Target, an HDOD domain-containing protein: MSNKLEAILQTASLMPAIPRAVQEVLKLLQKDETTVDELADAVSLDPVIAAKVLRMANSAFFGRSKQVDKIEDAAYLIGIDSIRTMVLASGMMGSIDNTKNFDLNRFWRLSLLSAYIARDLAKFYGHDGNKAYTAALIHGLGVLAIHKAVPEVAAEIDSTCADNCAYDRADAENKALGFDHAEVSAAIASFWNLPEQIGESIRHYPHPSLQNKPEDMAGLIHVSVALAIDISDNIPYEKWYSTLDAAVHDLLDPTLSRLPELQPRFDKAKQFVDMMVNTH

Starting design, a minibinder of 91 residues: MTKEELREIVRNAVDYALENGKSVEEVVVFDIKKYGVLYLFVDADEKTLFIIFQYGGKSSSALLDLKNSTEEELDEFIDEQYDKMIELVEQ

The site has a helical part, where the target's nonpolar Pro47, Val48, Ala51 and Leu54 lie alongside Lys52, Arg55 and Asn58, and an adjoining loop that carries Ala60, Arg64, Gln67, Val68 and Asp69. All structures and binding outcomes described here are computed predictions, and none has been measured in an experiment.

The binder meets this site with four strands. Its Val27, Tyr39, Phe41, Phe50, Ile52 and Gln54 rest against the helical part, while its Ser59 and Ser61, on the fourth strand, form hydrogen bonds to the loop.

The first design, T48G/I52A, shortens two side chains on the binder's third strand. Thr48 has no lasting contact with the target, whereas Ile52 lies against target Ala51 and Leu54. The design is predicted to bind far worse than the start, and it cannot be placed reliably on the target. Alanine probably leaves a gap in the nonpolar contact, though glycine may also loosen the strand.

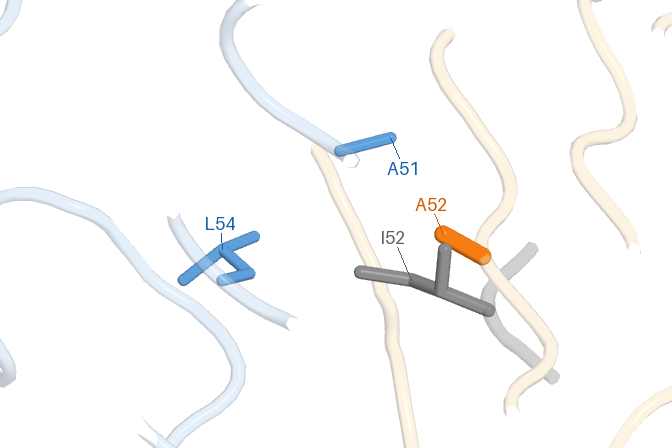
Binder substitution I52A beside target Ala51 and Leu54, with the old side chain gray, the new one orange and the target's residues blue. Dashes in these pictures mark polar contacts in a single prediction; the description keeps to bonds found in a majority of the models.

V37I/Y39F alters the second strand. Binder Val37 only grazes target Pro47, while Tyr39 covers target Ala51, Lys52 and Arg55 and forms a hydrogen bond to the arginine. Predicted binding is worse, and the geometry of the complex is uncertain. Phenylalanine keeps the ring but lacks the hydroxyl, so loss of the hydrogen bond is a plausible cause, although the added bulk at position 37 could contribute.

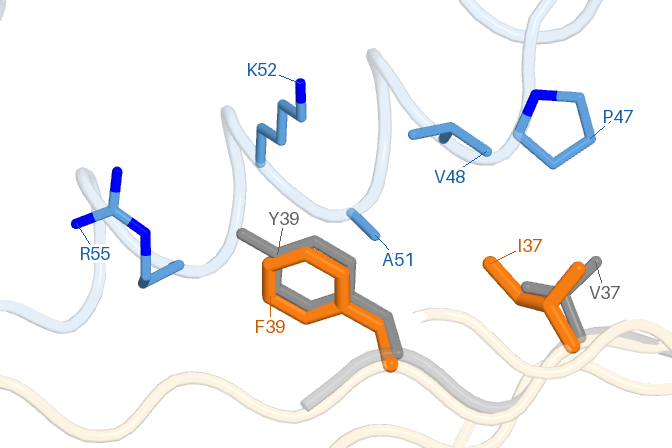
Y39F and V37I with target Pro47, Val48, Ala51, Lys52 and Arg55.

Y39E/D43A replaces the same tyrosine together with binder Asp43, which has no steady partner on the target. This pair is predicted to bind far worse, with no well-defined complex. Suspicion falls on position 39, since it is the one that sits in the interface.

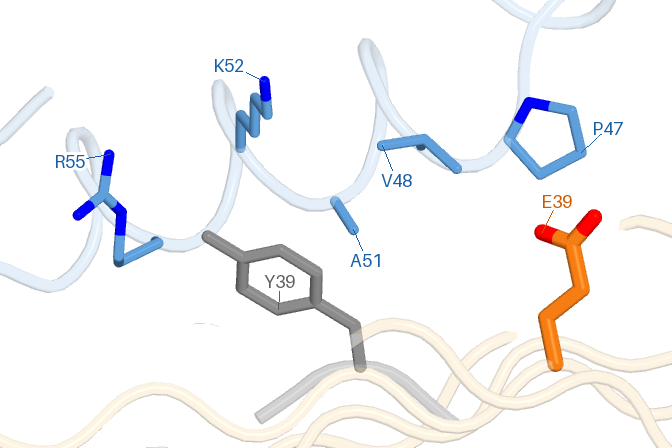
Y39E, overlaid on the earlier design's pose, with target Pro47, Val48, Ala51, Lys52 and Arg55.

The next design carries Y39E alone, again exchanging the ring that covers target Ala51, Lys52 and Arg55. It is predicted to bind far worse and finds no dependable position, so the loss does not require D43A. Glutamate might seem a natural partner for lysine and arginine, but its charge apparently cannot replace the broad surface of a ring.

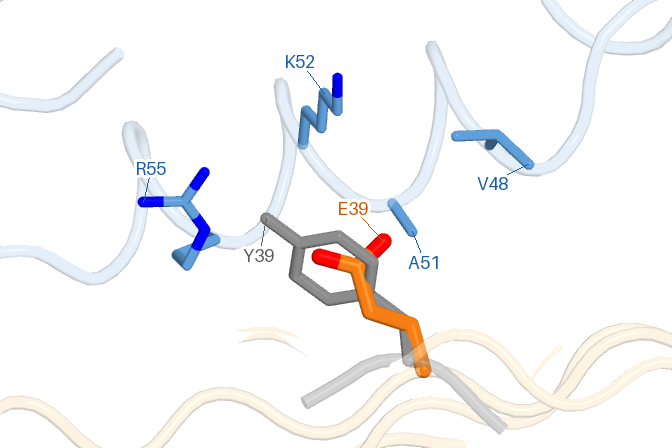
Y39E with target Val48, Ala51, Lys52 and Arg55.

F50Y/D65E adds a hydroxyl to binder Phe50, which leans on target Arg55 and Asn58, and lengthens binder Asp65, which makes no consistent contact. The prediction is for far worse binding, with no trustworthy arrangement of the two proteins. There may be too little room for the hydroxyl, though the two substitutions cannot be separated.

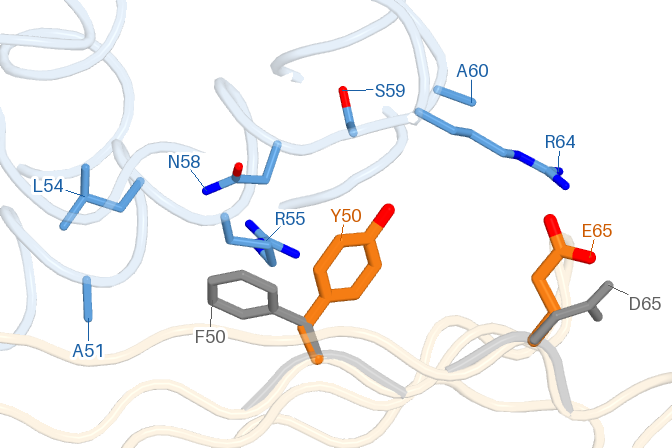
F50Y and D65E, superimposed on the earlier design's pose, near target Leu54, Arg55, Asn58 and Arg64.

V27F/A62H enlarges binder Val27, a first-strand residue touching target Val48, and binder Ala62, which just reaches target Gln67. The design is predicted to bind worse. Its placement is too uncertain for contacts to explain the result, but a ring may be too bulky for the space that valine fills.

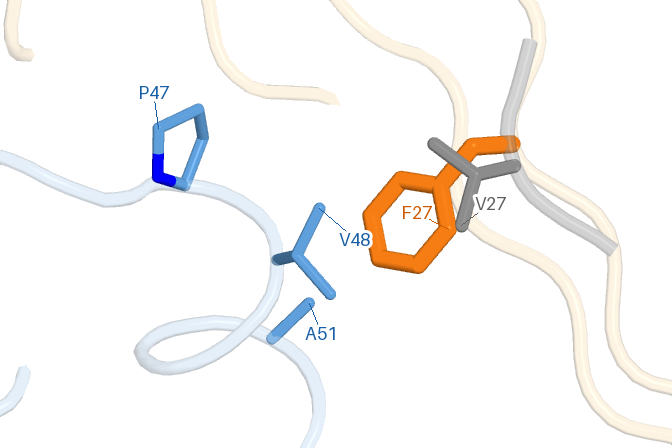
V27F beside target Pro47, Val48 and Ala51.

F41W changes a second-strand phenylalanine that rests on target Arg55. This design is predicted to bind better and replaces the start as the best design so far. Trp41 keeps the contact with Arg55 and also reaches target Thr279, a helical residue distant in sequence. The larger indole probably helps by spanning both and burying more surface.

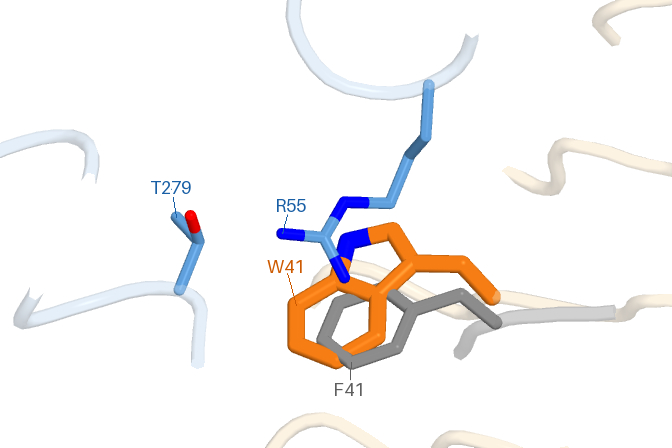
F41W with target Arg55 and Thr279.

With Trp41 carried forward, F50K/Q54M modifies the third strand. Binder Phe50 here touches target Leu54, Arg55 and Asn58, and binder Gln54 touches target Pro47. Binding is predicted to be far worse than for the best design so far, and no reliable complex emerges. Repulsion between the new lysine and target Arg55 is a likely cause, with the methionine's share unknown.

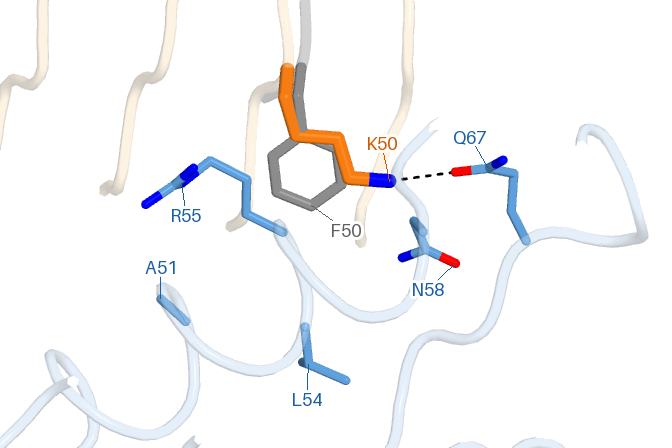
F50K among target Ala51, Leu54, Arg55, Asn58 and Gln67.

W41E puts an acid in place of the indole that spans target Arg55 and Thr279. The result is predicted to bind far worse, leaving the binder without a clear position. As at position 39, the neighbourhood of this arginine seems to favor a flat aromatic surface over a simple opposite charge.

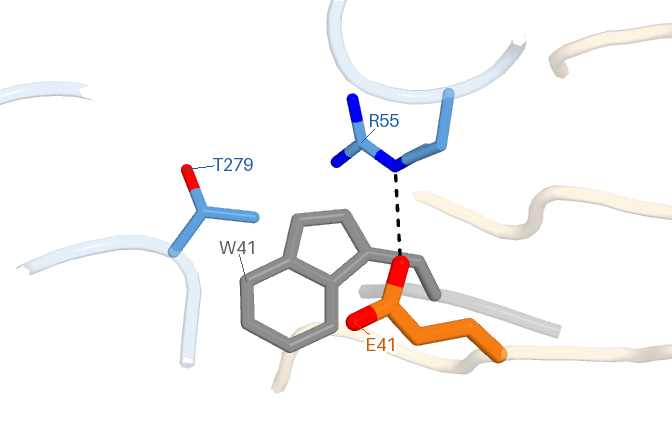
W41E with target Arg55 and Thr279.

Y35D/Q54L changes two binder residues that lie against target Pro47, Tyr35 in a loop and Gln54 on the third strand. The pair is predicted to bind better, and both substitutions join Trp41 in the best design so far. Asp35 still touches the proline, while the binder's new Leu54 contacts both Pro47 and Ala51 of the target. Leucine plausibly suits this nonpolar patch better than an amide does, although Asp35 may share the credit.

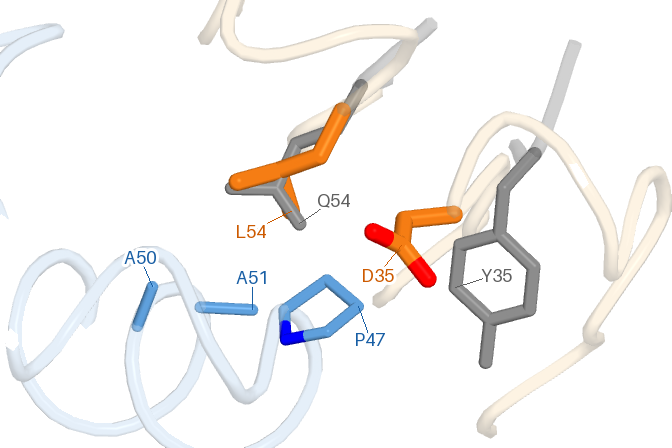
Q54L and Y35D beside target Pro47, Ala50 and Ala51.

F50R, made on its own, replaces the binder ring lying against target Leu54, Arg55 and Asn58. Far worse binding is predicted, and the complex is poorly defined. The result supports the inference that a long, positively charged side chain is unwelcome next to target Arg55.

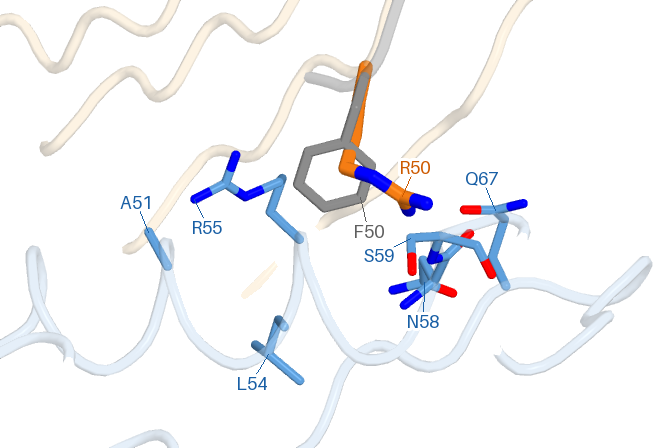
F50R, laid onto the earlier design's pose, near target Ala51, Leu54, Arg55 and Asn58.

A62I/L63E alters neighbours on the fourth strand, each of which only brushes target Gln67. This design is predicted to bind worse. Ile62 remains a marginal contact, and Glu63 gains a salt bridge to target Arg64, so the contacts do not explain the decline. A new ion pair need not bring a net gain, in part because charged groups must give up water to form it.

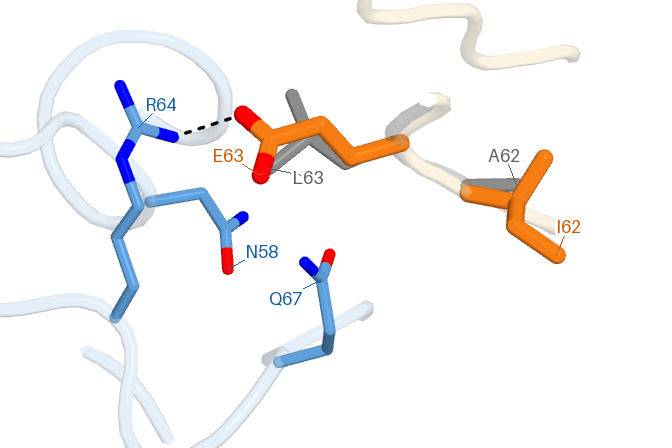
L63E and A62I with target Asn58, Arg64 and Gln67.

S61A/A62G trims the same strand. Binder Ser61 forms hydrogen bonds to target Asp69 through both backbone and side chain, and binder Ala62 lightly touches target Gln67. Predicted binding is better, making this the best design so far. Ala61 rests against Asp69 and makes a backbone hydrogen bond to Gln67, while Gly62 stays at the fringe. Elsewhere, binder Glu46 gains a salt bridge to target Arg64. Smaller side chains may let the strand settle differently against the loop, but neither substitution is tested alone.

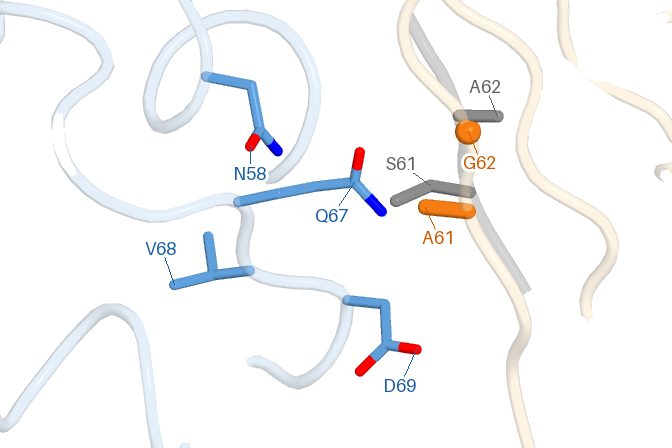
S61A and A62G with target Asn58, Gln67, Val68 and Asp69.

V27Y/I52F introduces rings at binder Val27, which touches target Val48, and binder Ile52, which touches target Ala51 and Leu54. The design is predicted to bind far worse. Both rings keep those partners, Phe52 adds target Ala50, and binder Leu63 meets target Asn58. However, binder Asp35 leaves target Pro47, binder Tyr39 loses its packing against target Arg55, and binder Glu46 loses a hydrogen bond to the backbone of target Ala60. One or both rings probably act as a wedge, gaining local contact while displacing the surrounding interface.

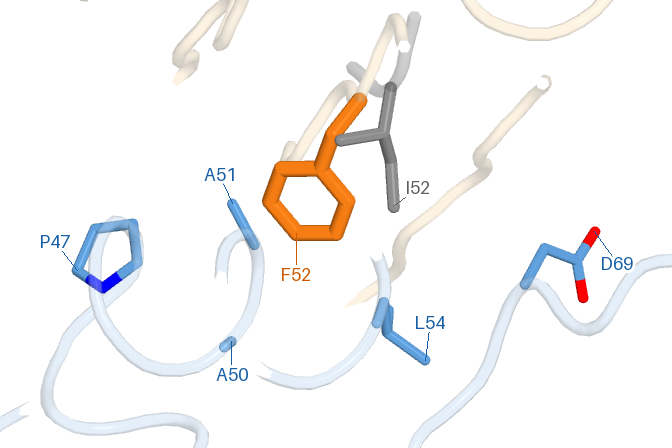
I52F with target Pro47, Ala50, Ala51, Leu54 and Asp69.

E46D/F50N shortens binder Glu46, the loop residue that engages target Ala60 and Arg64, and puts an amide in place of the ring against target Leu54, Arg55 and Asn58. It is predicted to bind about as well as the best design so far, and neither substitution is kept. Asp46 scarcely reaches Ala60, and Asn50 retains contact only with Arg55. Binder Ala61 trades its earlier contacts for a backbone hydrogen bond to target Asp69, binder Lys84 forms a salt bridge with that aspartate, and binder Ile52 reaches target Arg55. These gains may offset the losses, and in this setting at least, position 50 can do without a ring.

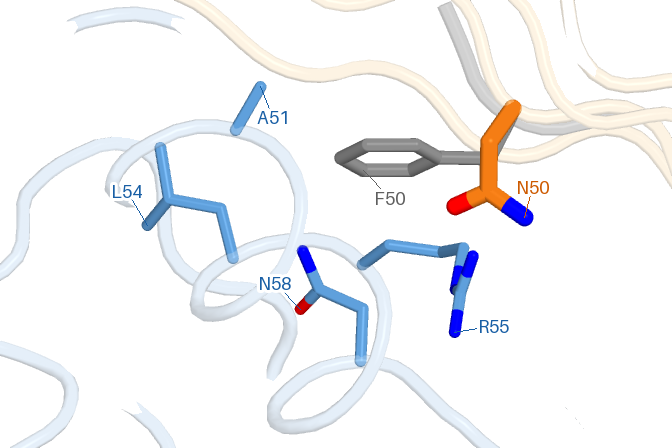
F50N with target Ala51, Leu54, Arg55 and Asn58.

The best design overall carries Y35D/F41W/Q54L/S61A/A62G and is predicted to bind far better than the start, with a confidently modelled interface: MTKEELREIVRNAVDYALENGKSVEEVVVFDIKKDGVLYLWVDADEKTLFIIFLYGGKSSAGLLDLKNSTEEELDEFIDEQYDKMIELVEQ

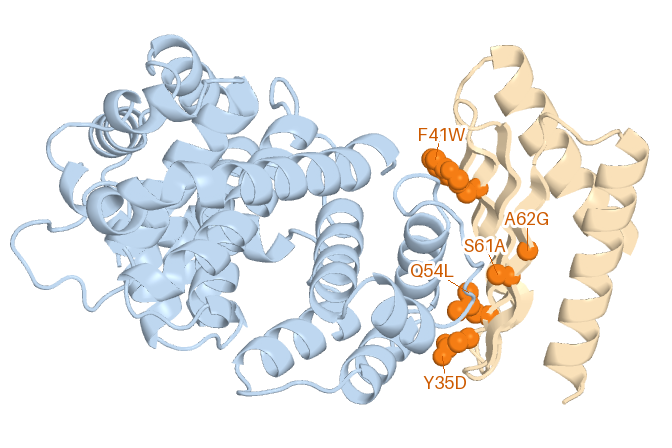
The whole final complex, with the target pale blue, the binder pale orange and the side chains that differ from the start as orange spheres.

The predictions favor a binder that surrounds target Arg55 with aromatic surface, using tyrosine at position 39, which also supplies a hydrogen bond, and tryptophan at 41, which extends to target Thr279. Binder Glu25 provides the salt bridge to that arginine. Phenylalanine suits position 50, although asparagine is tolerated in company with Asp46. Over the target's nonpolar Pro47, Val48, Ala51 and Leu54, the preference is for aliphatic side chains of moderate size, namely the binder's Val27, Ile52 and Leu54. Along the target loop, the favored design has small residues at 61 and 62, hydrogen bonds from its fourth strand to target Gln67 and Asp69, and a glutamate at 46 that reaches target Ala60 and Arg64.

The clearest things to avoid, according to the predictions, are glutamate in place of the rings at binder positions 39 and 41, and arginine at 50. Paired substitutions also argue, less directly, against lysine or tyrosine at 50, removing the hydroxyl at 39, shrinking 52 to alanine, combining isoleucine at 62 with glutamate at 63, and placing rings at 27 or 52.